Client: How does an antibody grip a surface covered largely in polar and charged side chains that water already solvates well? The site is a helix with neighbouring loops and strands, on an FeS cluster biogenesis domain-containing protein from Carnobacteriaceae.

Target: MYLTITESAQKKIETTCSRHPGQLVFYYESRIGCTCGNNGIFLLKIIQQNDPELDATISSSLGDLPVQGWSLPFLDDEMKLDYNETKSTLVLRSNSGLINDNLLILNDANQAVF

Starting antibody Fv: VH: QVQLQESGPGLVKPSETLSLTCTVSGFSISGHFLHWVRQAPGKGLEWLGVIFGDDDTEYNTPFTSRLTISVDTSKNQFSLKLSSVTAADTAVYYCARTLFGSLDHWGQGTLVTVSS VL: EIVLTQSPDFQSVTPKEKVTITCRASQSVYISLHWYQQKPDQSPKLLIKHASTLESGIPSRFSGSGSGTDFTLTINSLEAEDAATYYCQQYQPFTATFGQGTKLEIK

Modelled complex:
């Protein structure tokens, strides 16, 4: 399972992380999102305390990202995180299609910081 | 595999400009925060500054008037220029990259001596 | 500006013993505190990121803990190759700072 993060997406993520201290994690948020037949959405989070639910990792072009191990079956083997310059949004796709066309980065208080 | 390597003159005269280049391989500089760090002989690490993309820079406060960091994306290189050097600028100079706040890859370092 | 203060500056250590190094930040850095090892005549090497996450390829005898302002690097069962200088580092908006370093030497 591998996540490719494009250079444009990386610029936005690193800028956000430099302004909001913490550890960047890949996160399935069950209370946010609009998914047909599913009650959650994948996003990024900047955590400021350890979270024992983050017990697995996803390999990426930027290193390993912590993730909830139980959420991995919802993902594909190859994924790409890109930045849409026109809409100013992060977009997560897989080899099976679109996962999230407006991927947020949340802080520990679940507030969008991107 | 990710590699960074510093190059430039090992000896610089006082009042002149110290100029170094970092050549990188295994990644594109366009997507990473790229740093210069130095270490005077027998002393600790001193952060000099960072560049992101082509021209978004931040410098450590004591160096804001003397330091320029720039990028040449066509050569996958970034550079340091430190003007008006003195003996206090004698140090080993490192280039490094940041990934999510930590400096995960460092060059080997190059000693620059400021001496008349 | 965030100042990082390490303790001790120097420690003479015995192989196989437990060693503890501390880093104190002048204001909270949450878990955004990283540790480096520098052996003589070498560049620094990342050991621990985000206070407690061990970097790939680093021996499990190294561990980190803490959050906020108080952080600890621990070496469980010191080996001779661990004689080096250790630095903590933080990266708050667009600036990095290092602790002054802690030098470990073998007795």

Consultant: Generally, packing and hydrogen bonds must repay the cost of displacing that water. Every structure and binding effect here is a computed estimate, untested by experiment. H: and L: mark the antibody's heavy and light chains, each numbered sequentially; unprefixed residues are the target's.

Client: Does H:Phe52Tyr + L:Tyr30Gly weaken binding?

Consultant: No, predicted binding looks unaffected, so the starting design remains the current lead. CDR-H2 loses its contact with Lys11, and CDR-L1 its packing against Pro21 and Gln48. L:Pro93 now meets Pro21, perhaps compensating.

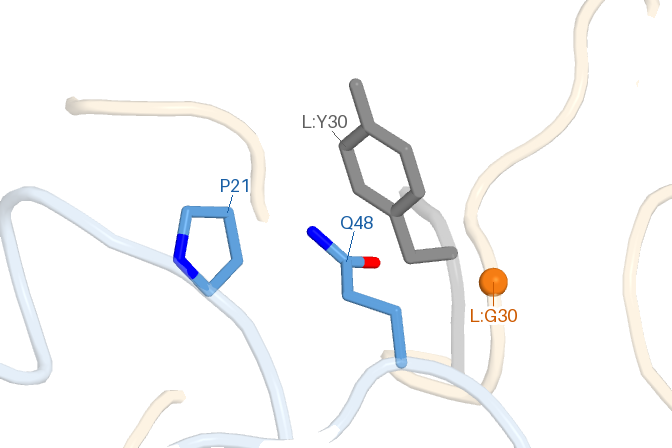
L:Tyr30Gly beside Pro21 and Gln48, with old side chains gray, new ones orange and target residues blue. In every panel, a dashed line is a polar contact in that particular model; a bond that most other predictions lack is treated as absent in the text.

Client: In what direction, if any, would H:Gly31Val move binding?

Consultant: Upward, by prediction, making this the current lead. The CDR-H1 residue keeps its backbone hydrogen bond to Gln10 and now rests against Glu7, Gln10 and Lys11. Valine probably suits the hydrocarbon stems of these polar helix residues.

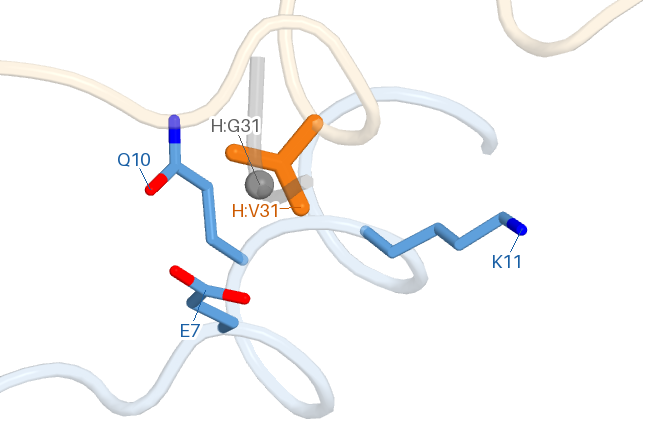
H:Gly31Val with Glu7, Gln10 and Lys11.

Client: Is H:Leu99Val + L:His50Gln a favourable change?

Consultant: No, it is predicted to be strongly unfavourable and is dropped. In the current lead, the CDR-H3 leucine contacts Leu62 and the CDR-L2 histidine contacts Gln23. The mutant cannot be placed reliably on the target, so its contacts are unknown, and neither mutation can be singled out.

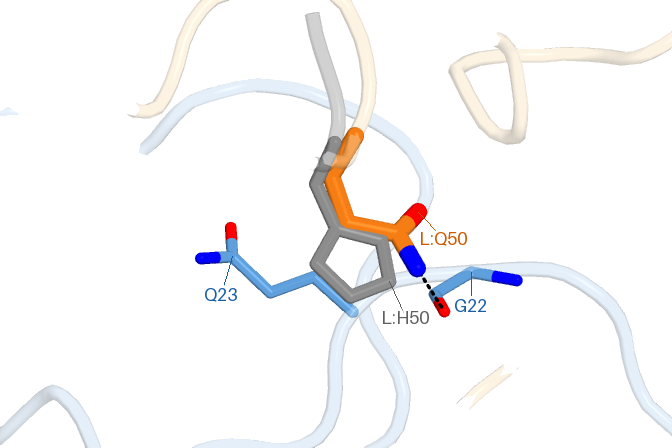
L:His50Gln near Gly22 and Gln23.

Client: Evaluate the effect of H:Ser28His + H:Val31Tyr on affinity.

Consultant: Predicted affinity decreases, so neither is kept. In CDR-H1, H:28 only grazes Glu7 either way. Tyrosine covers the same residues as valine and hydrogen-bonds to Glu7, but the backbone bond to Gln10 disappears, possibly because the ring needs more room.

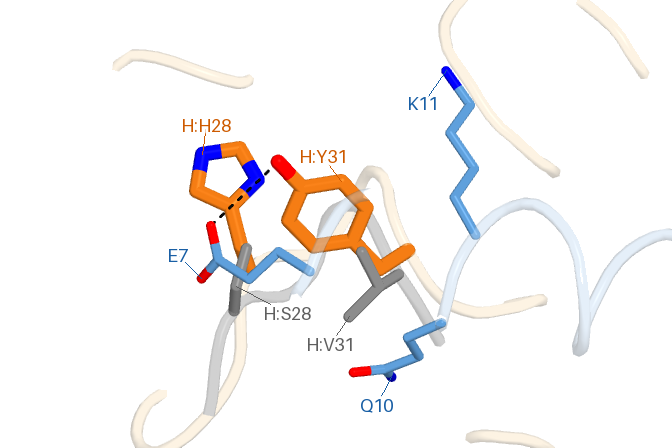
H:Ser28His + H:Val31Tyr with Glu7, Gln10 and Lys11.

Client: Any binding penalty from H:Val31Asn?

Consultant: Yes, a predicted penalty, so valine stays. Asparagine hydrogen-bonds to Glu7 but gives up the packing and the backbone bond to Gln10. One polar contact apparently cannot replace them.

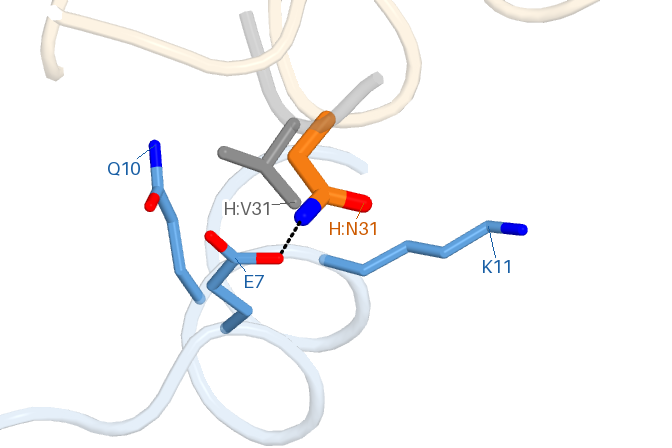
H:Val31Asn beside Glu7, Gln10 and Lys11.

Client: Does L:Tyr30Gly alone make the antibody stickier?

Consultant: No, it models as about equally sticky and is not adopted. Packing against Gln48 fades while L:Pro93 again picks up Pro21, so this CDR-L1 ring seems dispensable here.

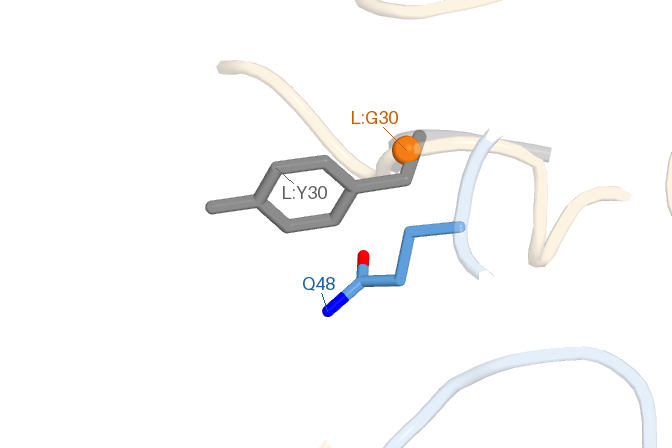
L:Tyr30Gly next to Gln48.

Client: Does H:Phe52Val weaken binding?

Consultant: Yes, it is predicted to, and phenylalanine stays. CDR-H2 lets go of Lys11, although H:Phe33 gains Thr15 and L:Tyr30 gains Pro21. The earlier design with H:Tyr52 also loses Lys11, without harm, so that loss alone does not explain this.

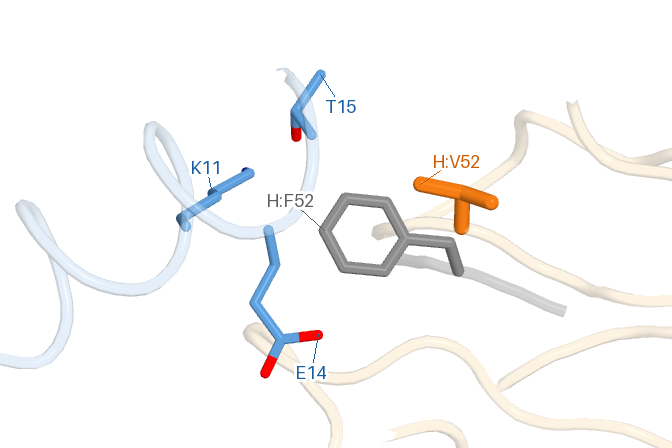
H:Phe52Val with Lys11, Glu14 and Thr15.

Client: Which way, if any, would L:Thr53Ala move binding?

Consultant: Computed binding stays put, as does the current lead. Alanine removes a CDR-L2 hydrogen bond to Gln23, which may be worth little more than bonding to water.

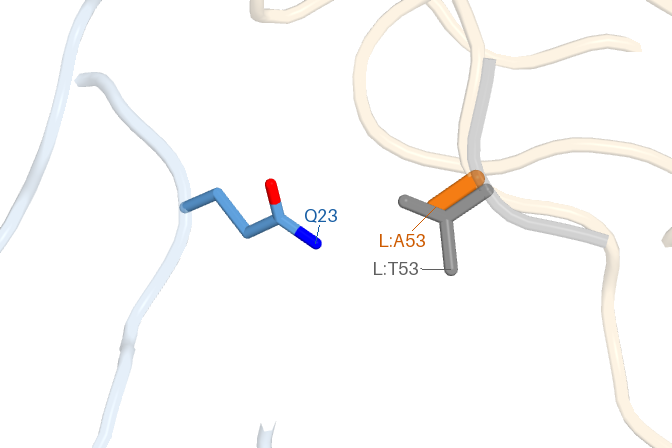
L:Thr53Ala beside Gln23.

Client: Could you say whether H:Val31Gly + L:Ser32Asn is favourable?

Consultant: It is predicted to be neutral and is not carried forward. Glycine surrenders valine's helix packing. In CDR-L1, asparagine keeps serine's hydrogen bond to the Gly22 backbone and adds contact with Pro21, as does L:Pro93. Those gains plausibly offset the loss.

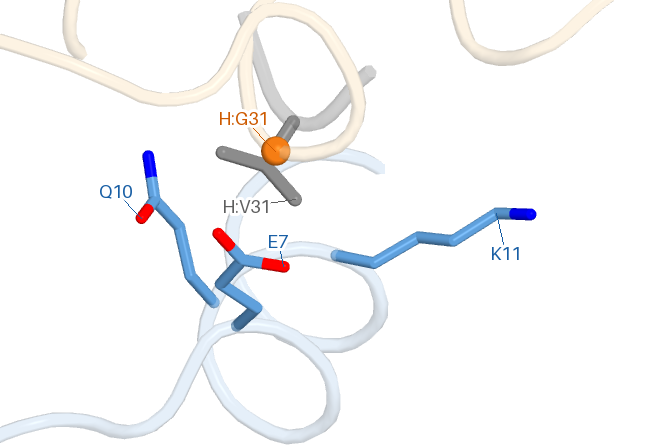
H:Val31Gly with Glu7, Gln10 and Lys11.

Client: Evaluate what H:Phe52Gln does to affinity.

Consultant: There is no discernible effect on predicted affinity, so the current lead stands. Packing against Lys11 gives way to a hydrogen bond with Thr15. The gains elsewhere match those with H:Val52, so glutamine's longer, polar reach may be why it fares better than valine.

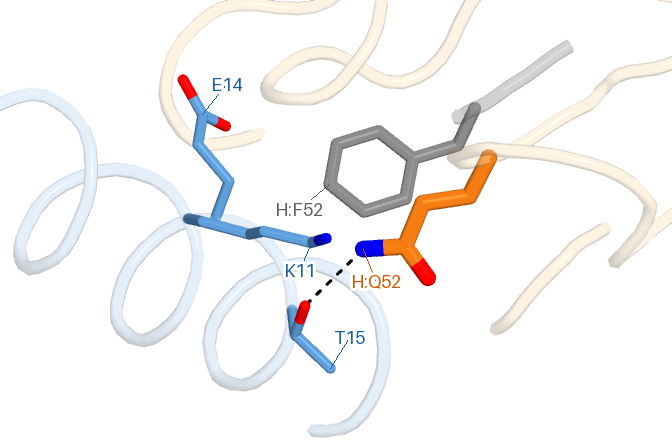
H:Phe52Gln near Lys11, Glu14 and Thr15.

Client: Any penalty from L:Phe94Tyr?

Consultant: None; it is a predicted bonus and becomes the current lead. The CDR-L3 phenylalanine only brushes Ser18. Tyrosine settles against it and hydrogen-bonds to Arg19, so a hydroxyl seems to suit this polar end of the helix.

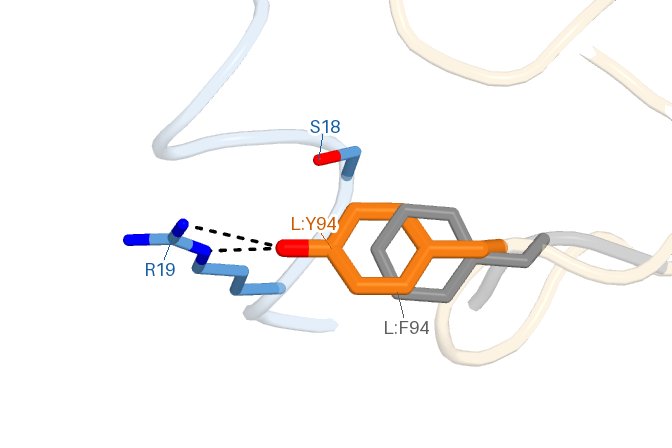
L:Phe94Tyr with Ser18 and Arg19.

Client: Does H:His32Tyr + L:Pro93Asp make it stickier?

Consultant: Yes, stickier in the model, and both join the current lead. In CDR-H1, tyrosine trades histidine's hydrogen bond with Gln10 for packing. In CDR-L3, aspartate forms a backbone-to-backbone hydrogen bond with Ser18, which L:Tyr91 now bonds too. Replacing proline frees a backbone NH and may let the loop adjust, but the credit cannot be divided.

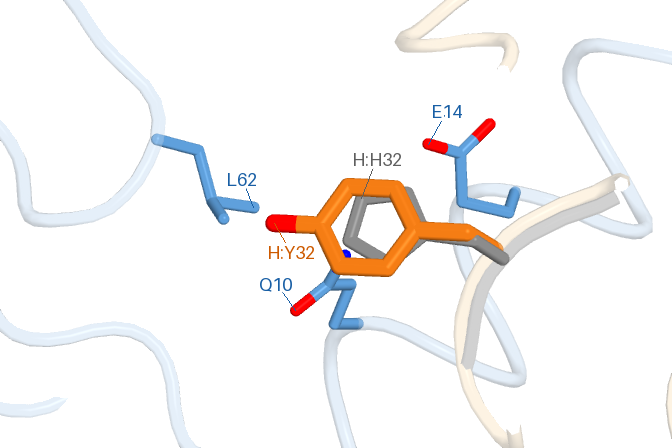
H:His32Tyr with Gln10, Glu14 and Leu62.

Client: Does L:Gln92Ser + L:Tyr94Arg weaken binding?

Consultant: No, it strengthens predicted binding, and both are kept. Serine gives up Pro21. Arginine still lies against Ser18 and Arg19 and adds hydrogen bonding to Ser18, including between backbones, while L:Asp93 gains a salt bridge to Arg19. These CDR-L3 gains apparently outweigh placing two arginines close together, and L:Tyr91 leaving Ser18 and H:Phe33 leaving Thr15.

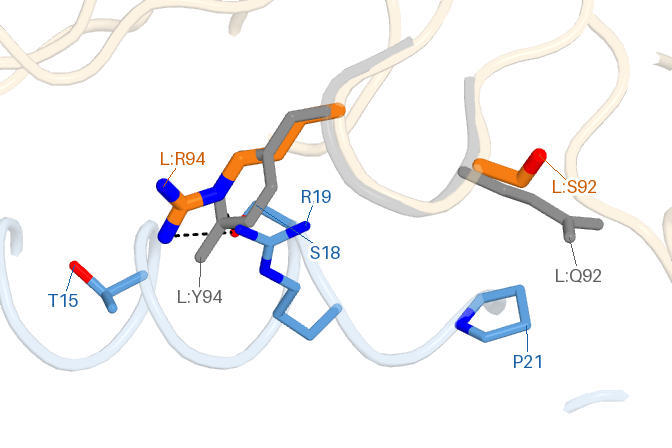
L:Gln92Ser + L:Tyr94Arg with Thr15, Ser18, Arg19 and Pro21.

Client: In what direction, if any, would L:Thr53Val move binding?

Consultant: Neither direction, by prediction, so threonine stays. Valine has a similar shape but cannot hydrogen-bond to Gln23. As with alanine, that CDR-L2 bond appears expendable.

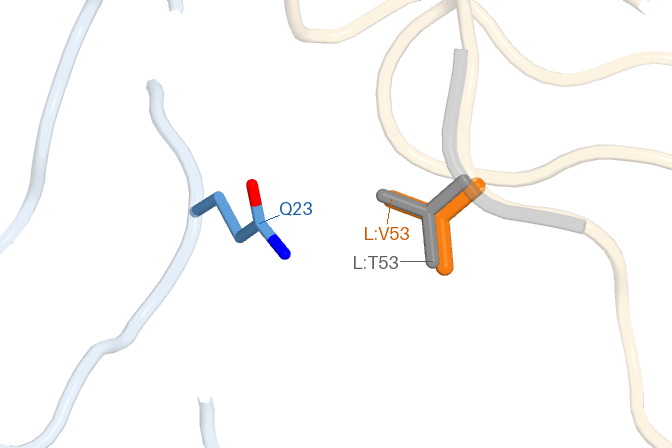
L:Thr53Val beside Gln23.

Client: Is H:Gly101Leu + L:Tyr30Gly favourable?

Consultant: No, the prediction is unfavourable, and both are dropped. Leucine reaches from CDR-H3 to Cys17 and Pro21, where glycine has no lasting contact, and H:Phe52 gains Glu14. CDR-L1 loses packing against Pro21 and Gln48. Since L:Tyr30Gly is neutral in an earlier background, crowding by leucine is plausible but unproven.

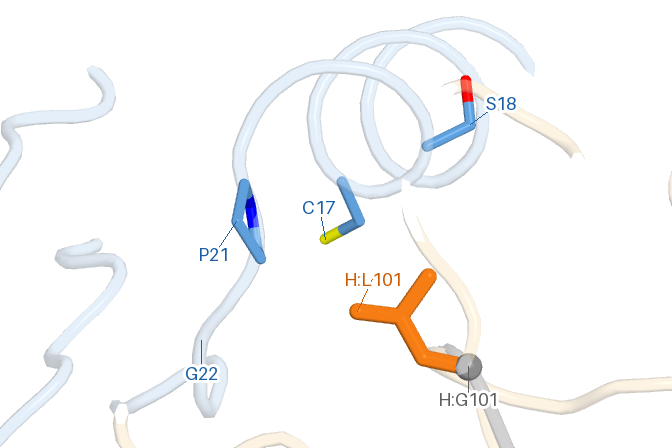
H:Gly101Leu with Cys17, Ser18, Pro21 and Gly22.

Client: Evaluate the effect of H:Val31Tyr + H:Phe33Arg.

Consultant: Predicted affinity decreases sharply, so this CDR-H1 pair is rejected. Tyrosine keeps the backbone bond but shifts packing from Gln10 to Lys11. Arginine adds a salt bridge to Glu14 and a hydrogen bond to Ser18, and H:Phe52 gains Glu14. However, H:Phe100 loses its packing against Glu14, L:Tyr30 loses Pro21, and L:Asp93 loses its backbone bond to Ser18. The new side chains may be displacing more valuable contacts.

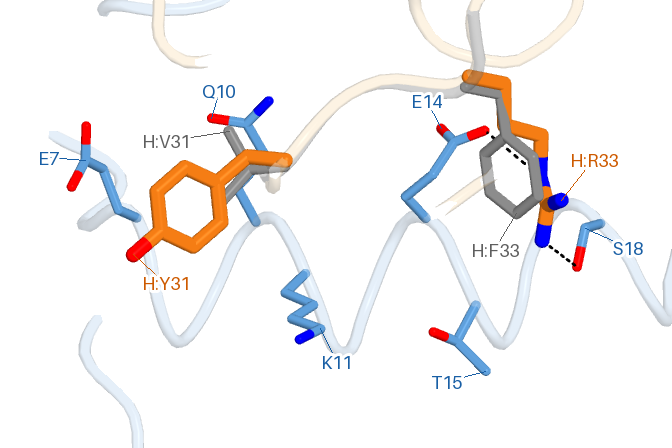
H:Val31Tyr + H:Phe33Arg with Glu7, Gln10, Lys11, Glu14 and Ser18.

Client: Any binding penalty from H:Ser102Ala?

Consultant: None predicted, and no bonus either, so serine remains. Neither side chain engages the target consistently from this CDR-H3 position.

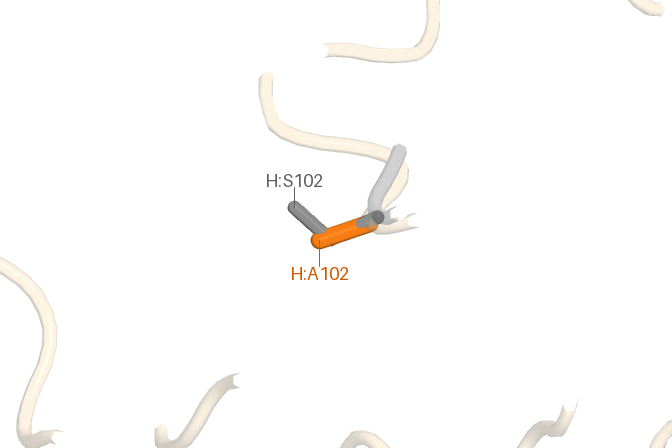
H:Ser102Ala, with no target residue close enough to draw.

Client: Does L:Ile31Pro + L:Asp93Ser make the antibody stickier?

Consultant: No, it is expected to be far less sticky and is discarded. In CDR-L1, isoleucine spans Ile47, Gln48 and Gln49, whereas proline meets Gly22, Gln23 and Gln48. In CDR-L3, serine loses the Arg19 salt bridge and the Ser18 backbone bond. L:Arg94 also loses its backbone bond and Arg19 packing, and L:Tyr30 loses Pro21. Both loops seem disturbed, and either mutation could be responsible.

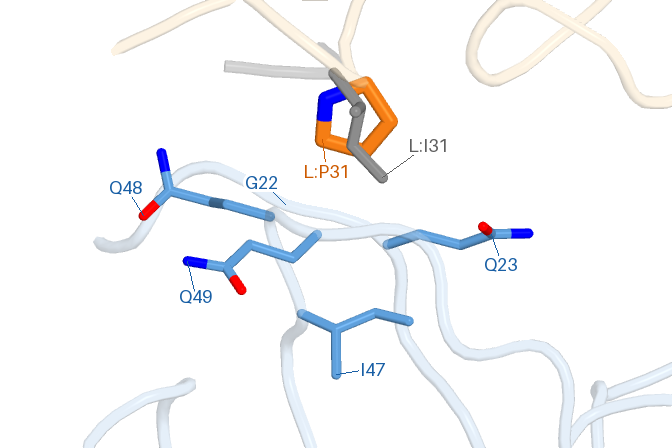
L:Ile31Pro with Gly22, Gln23, Ile47, Gln48 and Gln49.

Client: Which design is best overall?

Consultant: The one carrying H:Gly31Val + H:His32Tyr + L:Gln92Ser + L:Pro93Asp + L:Phe94Arg. It is predicted to bind far better than the start, with a confidently modelled interface.

Its sequence: VH: QVQLQESGPGLVKPSETLSLTCTVSGFSISVYFLHWVRQAPGKGLEWLGVIFGDDDTEYNTPFTSRLTISVDTSKNQFSLKLSSVTAADTAVYYCARTLFGSLDHWGQGTLVTVSS VL: EIVLTQSPDFQSVTPKEKVTITCRASQSVYISLHWYQQKPDQSPKLLIKHASTLESGIPSRFSGSGSGTDFTLTINSLEAEDAATYYCQQYSDRTATFGQGTKLEIK

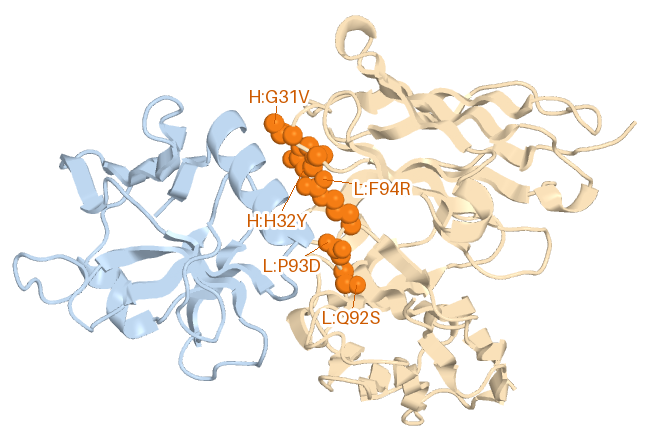
The final complex, with the target pale blue, the antibody pale orange and side chains changed from the start as orange spheres.

Client: What does this target want from a binder?

Consultant: The predictions favour nonpolar packing along the helix and polar pairing at its end. H:Phe100, never varied, sits centrally among Ile13, Glu14, Cys17, Leu24 and Leu62, with H:Leu99 alongside. Around them, the favoured design has compact valine at H:31, aromatics at H:32 and H:33, and phenylalanine at H:52, where glutamine is tolerated. L:Ile31 covers Ile47 to Gln49, while L:Asp93 and L:Arg94 bond to the Ser18 backbone and the aspartate pairs with Arg19. L:30, L:53 and H:102 look permissive.

The predictions argue against asparagine at H:31 and valine at H:52. On evidence from paired mutations only, they also discourage tyrosine at H:31, arginine at H:33, leucine at H:101, proline at L:31, serine at L:93, and H:Leu99Val + L:His50Gln. An added contact seems a poor bargain when it costs a backbone hydrogen bond to Gln10 or Ser18.